Side-chain swaps in a minibinder against an Actinomycetes immunity protein

The target was an immunity protein 63 domain-containing protein from Actinomycetes, with the sequence: MLWEQFRSHALALLGEHFPPNLIEDNGDSIVFTDKRSLASYLITENARGITIGWYGERDTISTIFTSPSLDLATVGLTLLVREGLDELVDMHYVPDELLGPVPGTDYSIRKDRSRGFHLTHKTDSSLRAKCAYFTYARALAEASTPSLDSLRP

The starting design was a 70-residue minibinder: SEEKVKRVKEIFEKLKKEYPEFEEYLKIALENEKFMELIIKAYEKGKGNRIYGMSQRVYKNPERLKLLDQ

In silico complex, binder last:
């Protein structure tokens, strides 16, 4: 259900931006490679929803993004395709003062106890995501807010 | 390609100020013409974080350079 809807959209989006030989559709997962940065990614579904992670890296964070929301997963993949993960990563520690409501958006970000950042919509709890990186979560909040992004029709 | 080698060395000297690991990344970067082209293009676009990330990935797994032959 969620996976089949997302998979169809993801393959179309990836096909618009990457050569077919760099997109591997395994049915229950997709692996794609971004030659701009020599990075490979795995897209799949688990109990928490649509999940995007680093593929083939053993000493890096394996999970980048997860969300039960088709809309947020779509925006999340679109950001990755456009910018690439390296530009969405902040290597610096994020102070607690920057957490909470994201200015100008409908979203808030809180730090996970173990690791990562939870993005949640202020009034619709179904619009939620867990991100490995603060800057990715913030970009997702901004891109998912109707008044801020060209992704809005 | 002596020109590309010179350019990549200049780029890595600048990036080394923020990321000392570029000292270690240089040797393998200079061994692949297509990778040097990729570095130069990324630098011209102001994508320093991309250069760092892909250089680290190549350093840890040089087989990734084969992706440039596809």
């Amino acid at each position: 259900m969620l996976w089949e809807q997302f998979r169809s959209h993801a393959l179309a989006l990836l096909g618009e931006h990457f050569p077919p030989n760099l997109i591997e559709d395994n049915g229950d997962s997709i692996v794609f490679t971004d030659k701009r940065s020599l990075a490979s990614y795995l897209i799949t579904e688990n109990a928490r929803g649509i999940t995007i992670g680093w593929y083939g890296e053993r000493d890096t964070i394996s999970t980048i993004f997860t969300s039960p929301s088709l809309d947020l997963a779509t925006v999340g993949l679109t950001l990755l395709v456009r910018e690439g993960l390296d530009e969405l990563v902040d290597m610096h520690y994020v102070p607690d003062e920057l957490l909470g409501p994201v200015p100008g958006t409908d979203y808030s970000i809180r730090k996970d106890r173990s690791r990562g950042f939870h993005l949640t919509h202020k009034t619709d709890s179904s619009l939620r995501a867990k991100c490995a990186y603060f800057t990715y979560a913030r970009a997702l909040a901004e891109a998912s807010t109707p008044s801020l992004d060209s992704l809005r029709p | 390609s002596e020109e590309k080698v010179k350019r990549v060395k200049e780029i890595f000297e600048k990036l080394k100020k923020e990321y000392p690991e570029f000292e270690e990344y240089l040797k393998i970067a200079l061994e692949n013409e297509k990778f040097m082209e990729l570095i130069i293009k990324a630098y011209e676009k102001g994508k320093g974080n991309r250069i760092y990330g892909m250089s680290q990935r190549v350093y840890k797994n040089p087989e990734r350079l084969k992706l440039l032959d596809q």

All structures and effects on binding described here were predicted by computer, and none was measured.

The first trial combined F35P+R64V and sharply reduced predicted binding. In the starting design, F35 in the binder's third helix lay against target L38. R64, in the fifth helix, hydrogen-bonded to the backbone of target L38 and Y55 and formed a salt bridge with target E57. The variant could not be placed reliably on the target. Proline tends to disrupt helices and valine cannot make arginine's polar contacts, so either swap could have been responsible.

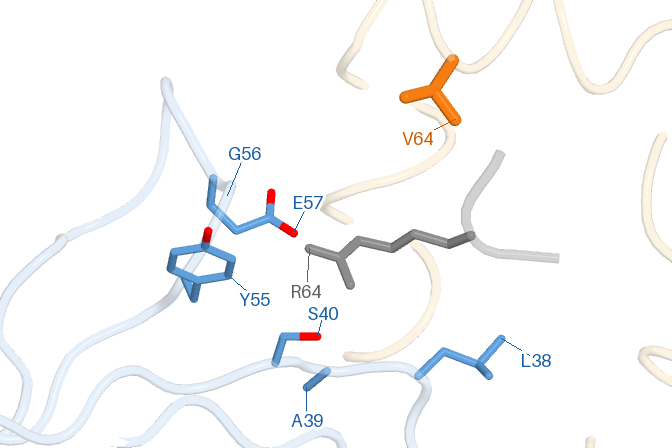
R64V laid onto the earlier design's pose, with the old side chain in gray, the new one in orange and target residues, including L38, Y55 and E57, in blue. Each close-up shows one of several predicted models, with close polar atoms joined by dashes; the text counts only contacts that most of the models share.

In the second trial, L38F also left predicted binding greatly reduced. The binder's L38, in the third helix, had rested against R36 and the target's own L38, whereas phenylalanine found no lasting contact. Some neighboring contacts were exchanged, and binder R64 lost its hydrogen bond to target Y55. The larger, rigid ring may have fitted this spot less well than leucine. The starting design remained the incumbent, the best design so far.

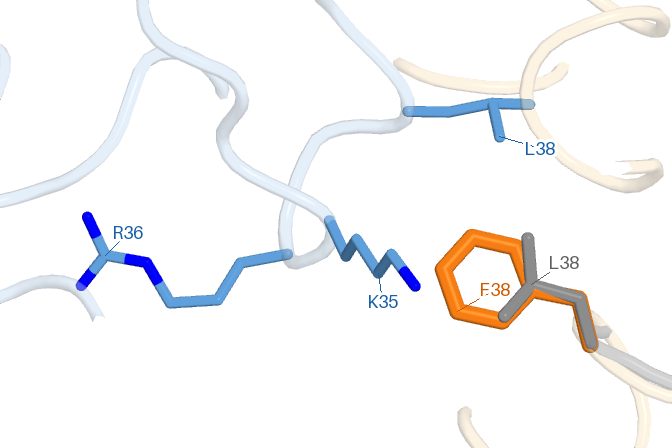
L38F near target K35, R36 and L38, with the old binder laid onto the new pose.

The third trial, M54I, improved predicted binding. Methionine at this position in the binder's fourth helix had touched target S37, and isoleucine reached both S37 and L38. Binder Q70 also settled against target L22, although contacts from binder L38 to target R36, R50 to target S37 and R57 to target A39 were lost. A compact, branched hydrophobic side chain plausibly sat better beside the target's leucine than a flexible methionine. This variant became the incumbent.

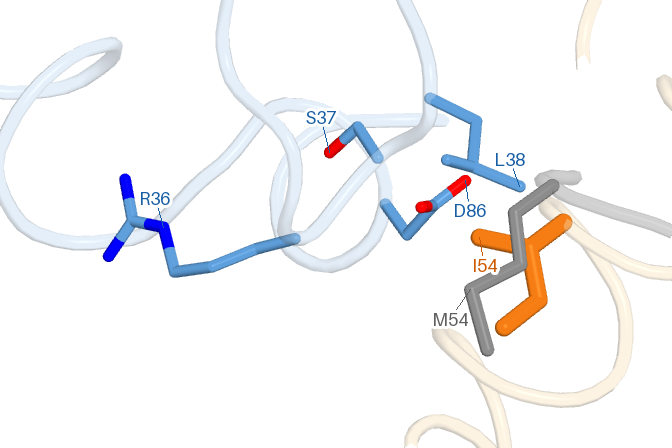
M54I beside target R36, S37, L38 and D86.

With R64L, the fourth trial, predicted binding was heavily reduced. In the incumbent, R64 donated a hydrogen bond to the backbone of target L38 and paired with target E57. Leucine can do neither, and no dependable binding arrangement emerged. Because this swap came alone, it suggested that the position needed a long polar side chain able to reach the target's strands.

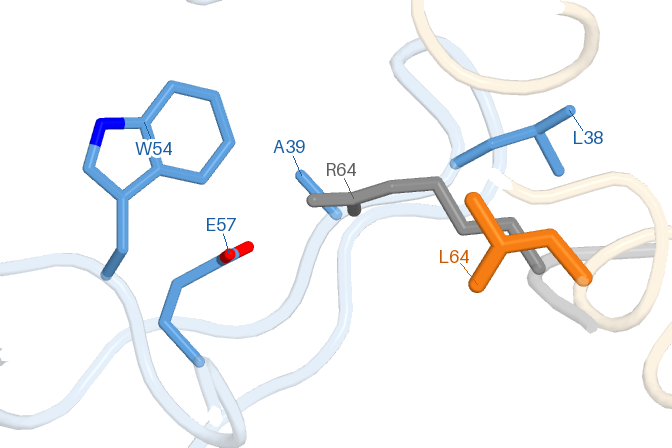
R64L laid onto the earlier design's pose, near target L38, A39, W54 and E57.

The fifth trial repeated L38F, now alongside I54, and predicted binding was again much reduced. This time phenylalanine kept the contact that leucine had made with target L38. Elsewhere, binder R50 gained a contact with target D86 and binder Q70 left target L22. These small changes did not explain so large a loss, but the ring had now fared badly in both backgrounds.

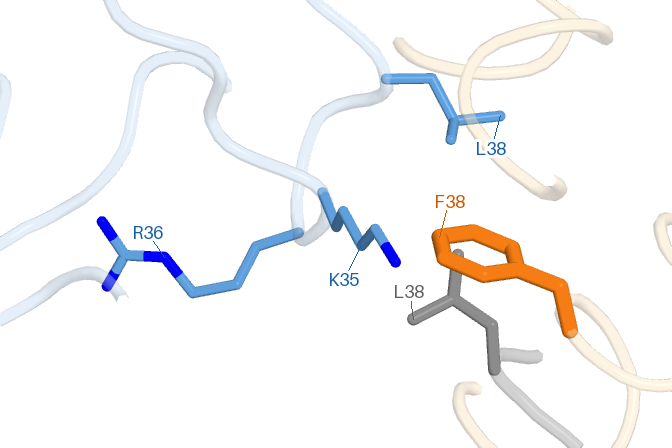
L38F next to target K35, R36 and L38.

L38V+I54Y, in the sixth trial, reduced predicted binding by a wide margin. Both original binder residues had touched target L38, and I54 had also met target S37. The variant's position on the target was uncertain. Valine may have been too short or tyrosine too bulky for this shared patch, and the trial could not distinguish the two.

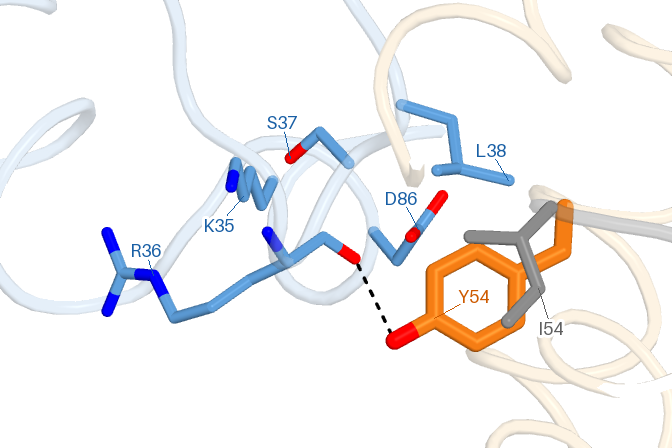
I54Y among target K35, R36, S37, L38 and D86.

The seventh trial paired K47A+R57Y and greatly reduced predicted binding. K47, in a binder loop, had only grazed target E87, and alanine made no persistent contact. R57, in the fourth helix, had been far more engaged: it hydrogen-bonded to the backbone of target S37, lay against target W54 and formed a salt bridge with target D86. The binder adopted a different pose, with Y57 against target T33 and L38. Losing the arginine seemed the likelier cause, though the swaps were not separated here.

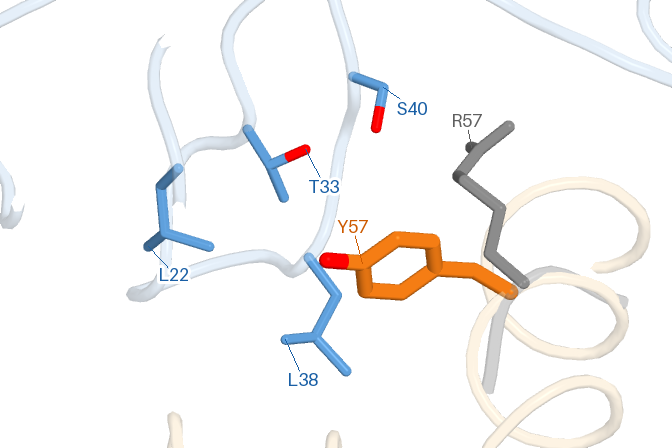
R57Y near target L22, T33, L38 and S40, with the old binder laid onto the new pose.

Predicted binding was severely reduced in the eighth trial, R57K+R64Y. Lysine retained the positive charge at binder position 57 but gave up the contacts with target S37, W54 and D86, hydrogen-bonding to target S40 instead. Y64 leaned on target L38 in place of arginine's hydrogen bond and salt bridge. The binder shifted, and its L67 lost target T33. With both arginines replaced, neither swap could be assigned the loss.

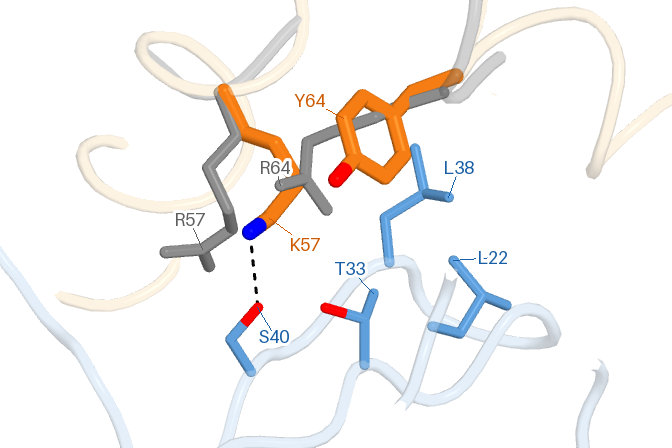
R57K+R64Y near target L22, T33, L38 and S40, with the old binder laid onto the new pose.

The ninth trial introduced R50K+L67W, and predicted binding was strongly reduced. R50, in the binder's fourth helix, had lain against target R36 despite their like charges, while L67 in the fifth helix covered target T33 and L38. No trustworthy complex was obtained. Lysine would not have relieved the charge repulsion, and tryptophan may have crowded the target's strands, but their separate effects remained unknown.

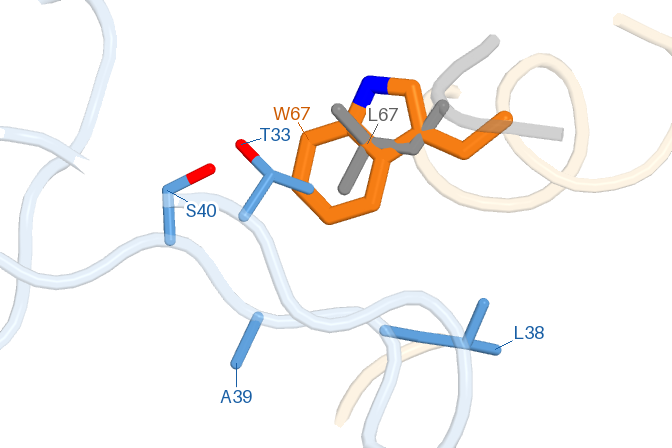
L67W beside target T33, L38, A39 and S40.

R57Q alone made up the tenth trial and reduced predicted binding drastically. The variant had no well-defined place on the target. Glutamine can donate hydrogen bonds, but it is shorter than arginine and uncharged. It probably could not reproduce the combination of a salt bridge to target D86, a backbone bond to target S37 and contact with target W54.

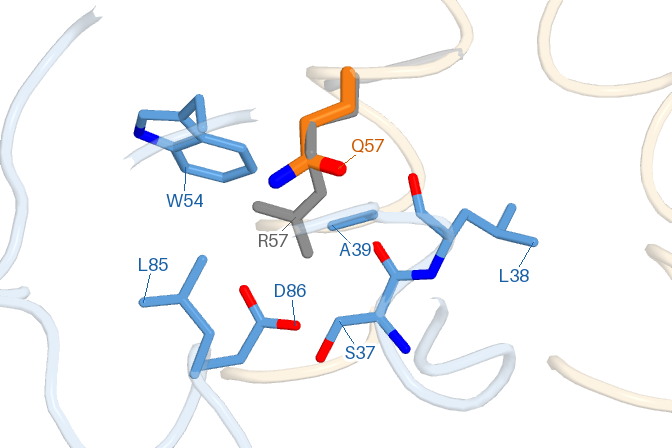
R57Q laid onto the earlier design's pose, near target S37, W54 and D86.

In the eleventh trial, R57S likewise left predicted binding far reduced. Again the binder could not be positioned with any certainty. Serine's hydroxyl sits close to the helix backbone, presumably too far from target S37 and D86 to stand in for arginine, and it offers little surface to target W54.

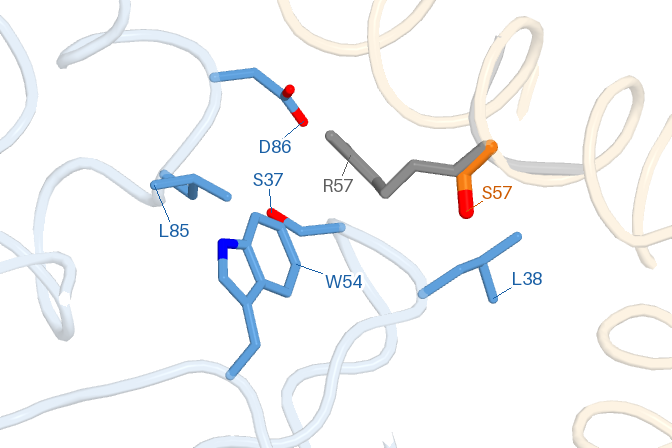
R57S laid onto the earlier design's pose, near target S37, W54, L85 and D86.

The twelfth trial, L38K+I54M, reduced predicted binding, though less severely. Binder K38 kept leucine's contact with target L38, touched target R36 and hydrogen-bonded to the backbone of target K35 and R36. The restored methionine touched target S37 and L38, as isoleucine had. However, binder R64 lost its bonds to target L38 and E57, and binder Q70 lost target L22. Since the pair undid an earlier improvement, lysine's own effect was unclear, but its added hydrogen bonds were not enough to displace the incumbent.

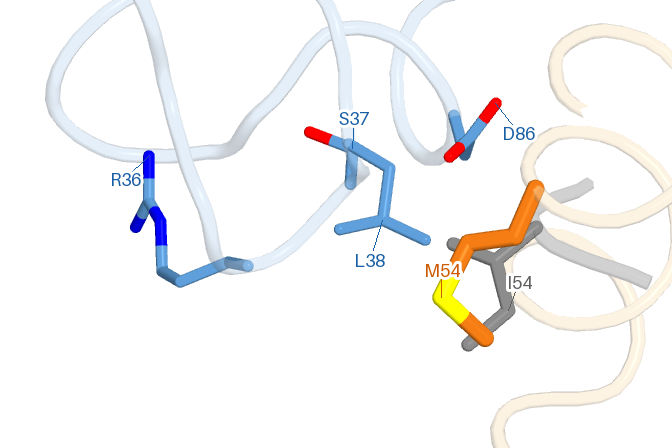
I54M beside target R36, S37, L38 and D86.

E24Q+G53S followed in the thirteenth trial, and predicted binding was greatly reduced. E24, in the binder's second helix, had made no consistent contact with the target, and G53 in the fourth helix had only brushed target D86. The variant yielded no credible placement. The old contacts explained little, although even a small side chain at position 53 might have crowded D86, the partner of binder R57.

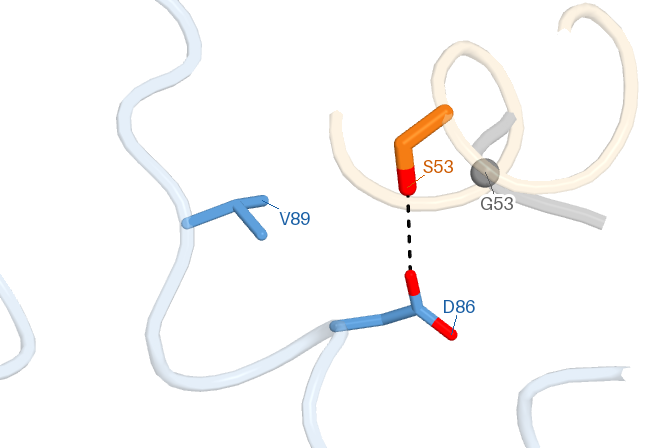
G53S near target D86 and V89.

The fourteenth trial, L67E, sharply reduced predicted binding. Where leucine had rested on target T33 and L38, glutamate only skimmed target K35 and L38. Binder L38 and I54 also lost touch with target L38, and binder R64 lost its salt bridge. A charged group beside the target's leucine apparently loosened the whole hydrophobic cluster, and the nearby target lysine did not compensate.

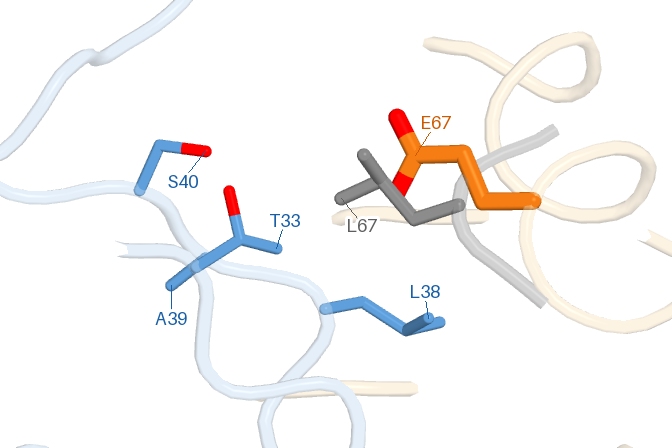
L67E next to target T33, L38, A39 and S40.

Tested by itself in the fifteenth trial, R57Y heavily reduced predicted binding. Arginine's contacts with target S37, W54 and D86 gave way to a complex whose arrangement was uncertain. An aromatic ring might have suited the tryptophan, but it offered no charge for the aspartate. This swap was therefore enough to produce a large loss without K47A.

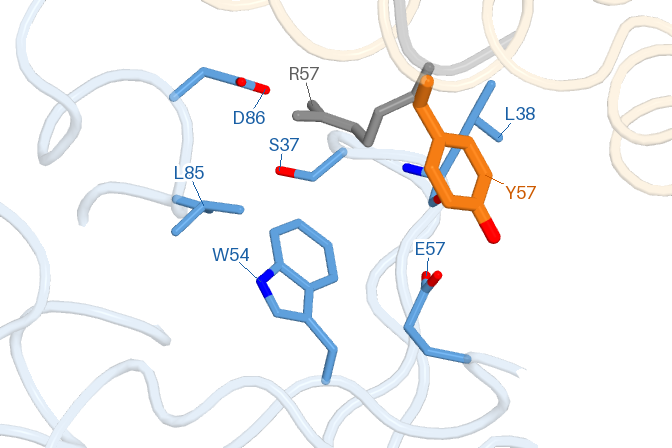
R57Y laid onto the earlier design's pose, near target S37, W54, E57 and D86.

Predicted binding was also much reduced by R64Y, the sixteenth trial. Tyrosine made only glancing contact with target L38, Y55, G56 and E57, without arginine's backbone hydrogen bond or salt bridge, and binder Q70 lost target L22. Together with the leucine result, this suggested that filling the space did not substitute for arginine's polar interactions.

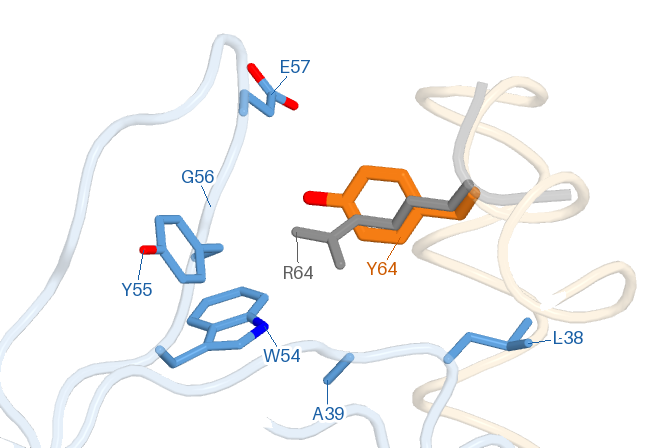
R64Y beside target L38, Y55, G56 and E57.

The seventeenth trial made the swap R57A, which reduced predicted binding severely. The binder again lacked a reliable position. Alanine suits a helix and is unlikely to clash, so the loss most plausibly reflected the missing interactions with target S37, W54 and D86.

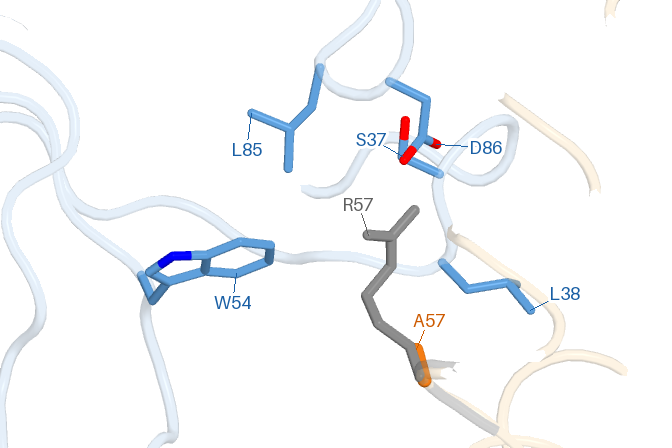
R57A laid onto the earlier design's pose, near target S37, L38, W54 and D86.

In the eighteenth trial, R57Y+Q70D left predicted binding greatly reduced. Besides removing the arginine that paired with target D86, it changed the binder's terminal Q70, which had touched target L22 and hydrogen-bonded through its backbone to target K35. No convincing complex resulted. Since R57Y had already caused a large loss alone, the trial showed only that aspartate at position 70 did not rescue it.

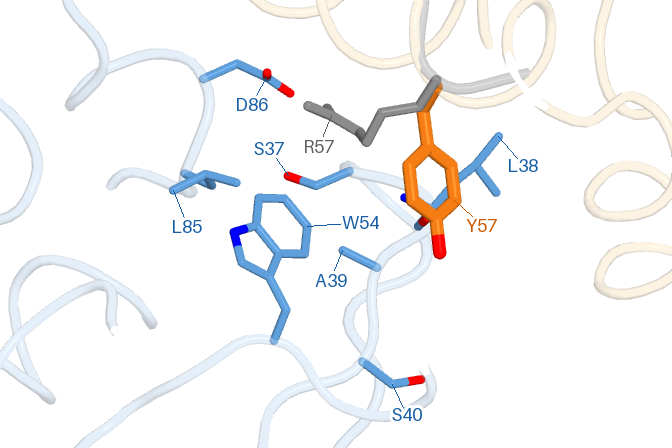
R57Y laid onto the earlier design's pose, near target S37, A39, W54 and D86.

The nineteenth trial, K60A+L67I, improved predicted binding. K60, in the binder's fourth helix, had made no regular contact, and alanine came just within reach of target E57. I67 kept leucine's contacts with target T33 and L38 and added target K35. Binder R50 gained a hydrogen bond to the backbone of target E83, and binder R64 gained one to that of target Y55 while losing its salt bridge with E57. Isoleucine may have fitted the surface better, or alanine may have let neighboring residues settle, so neither swap could take sole credit. Both were carried forward.

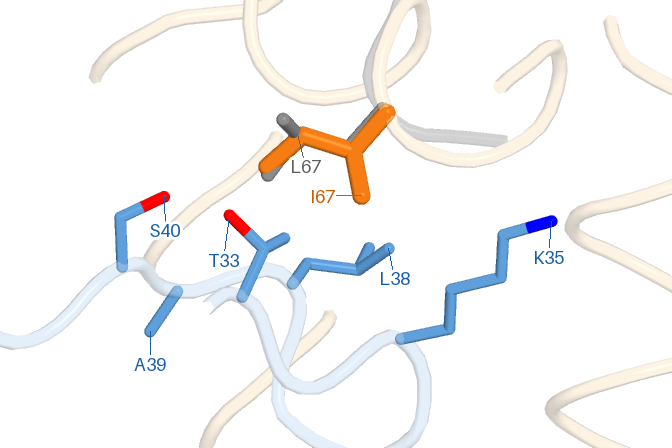
L67I beside target T33, K35, L38, A39 and S40.

The best design overall thus carried M54I+K60A+L67I. Its predicted binding was greatly improved over the starting design, and its interface was modelled with confidence. Its sequence was: SEEKVKRVKEIFEKLKKEYPEFEEYLKIALENEKFMELIIKAYEKGKGNRIYGISQRVYANPERLKILDQ

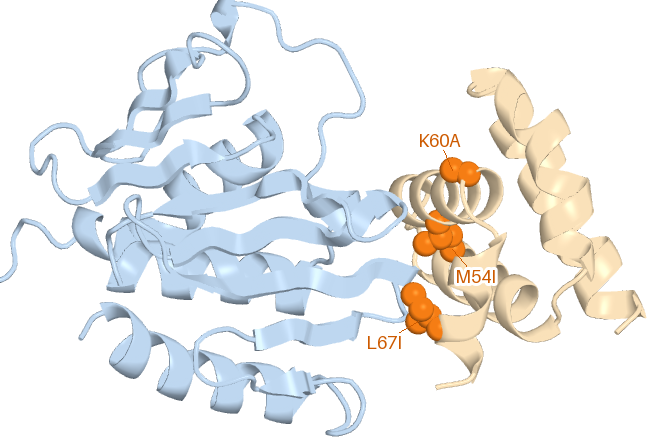
The final complex, with the target in pale blue, the binder in pale orange and the side chains that differ from the start as orange spheres.

Taken together, the predictions favored a binder that held the target with two arginines and a hydrophobic cluster. R57 engaged target S37, W54 and D86, and every variant lacking it fared far worse. R64 bonded to the backbone of target L38 and Y55 and tolerated neither leucine nor tyrosine. Those backbone bonds may have mattered more than its salt bridge with target E57, which the best design lacked.

Around target L38, the predictions favored hydrophobic side chains from binder F35, L38, I54, I67 and L68, with leucine preferred to phenylalanine at 38 and isoleucine to methionine at 54. Further contacts, none tested alone, came from binder R50 at target R36 and E83, Q70 at target L22 and K35, and Y19, N49 and Y52 at target M91. The changes to avoid were replacing either arginine at 57 or 64, a ring at 38 and a negative charge at 67. Proline at 35, serine at 53 and large aromatics at 54 or 67 were also suspect, although each was tried only alongside another swap.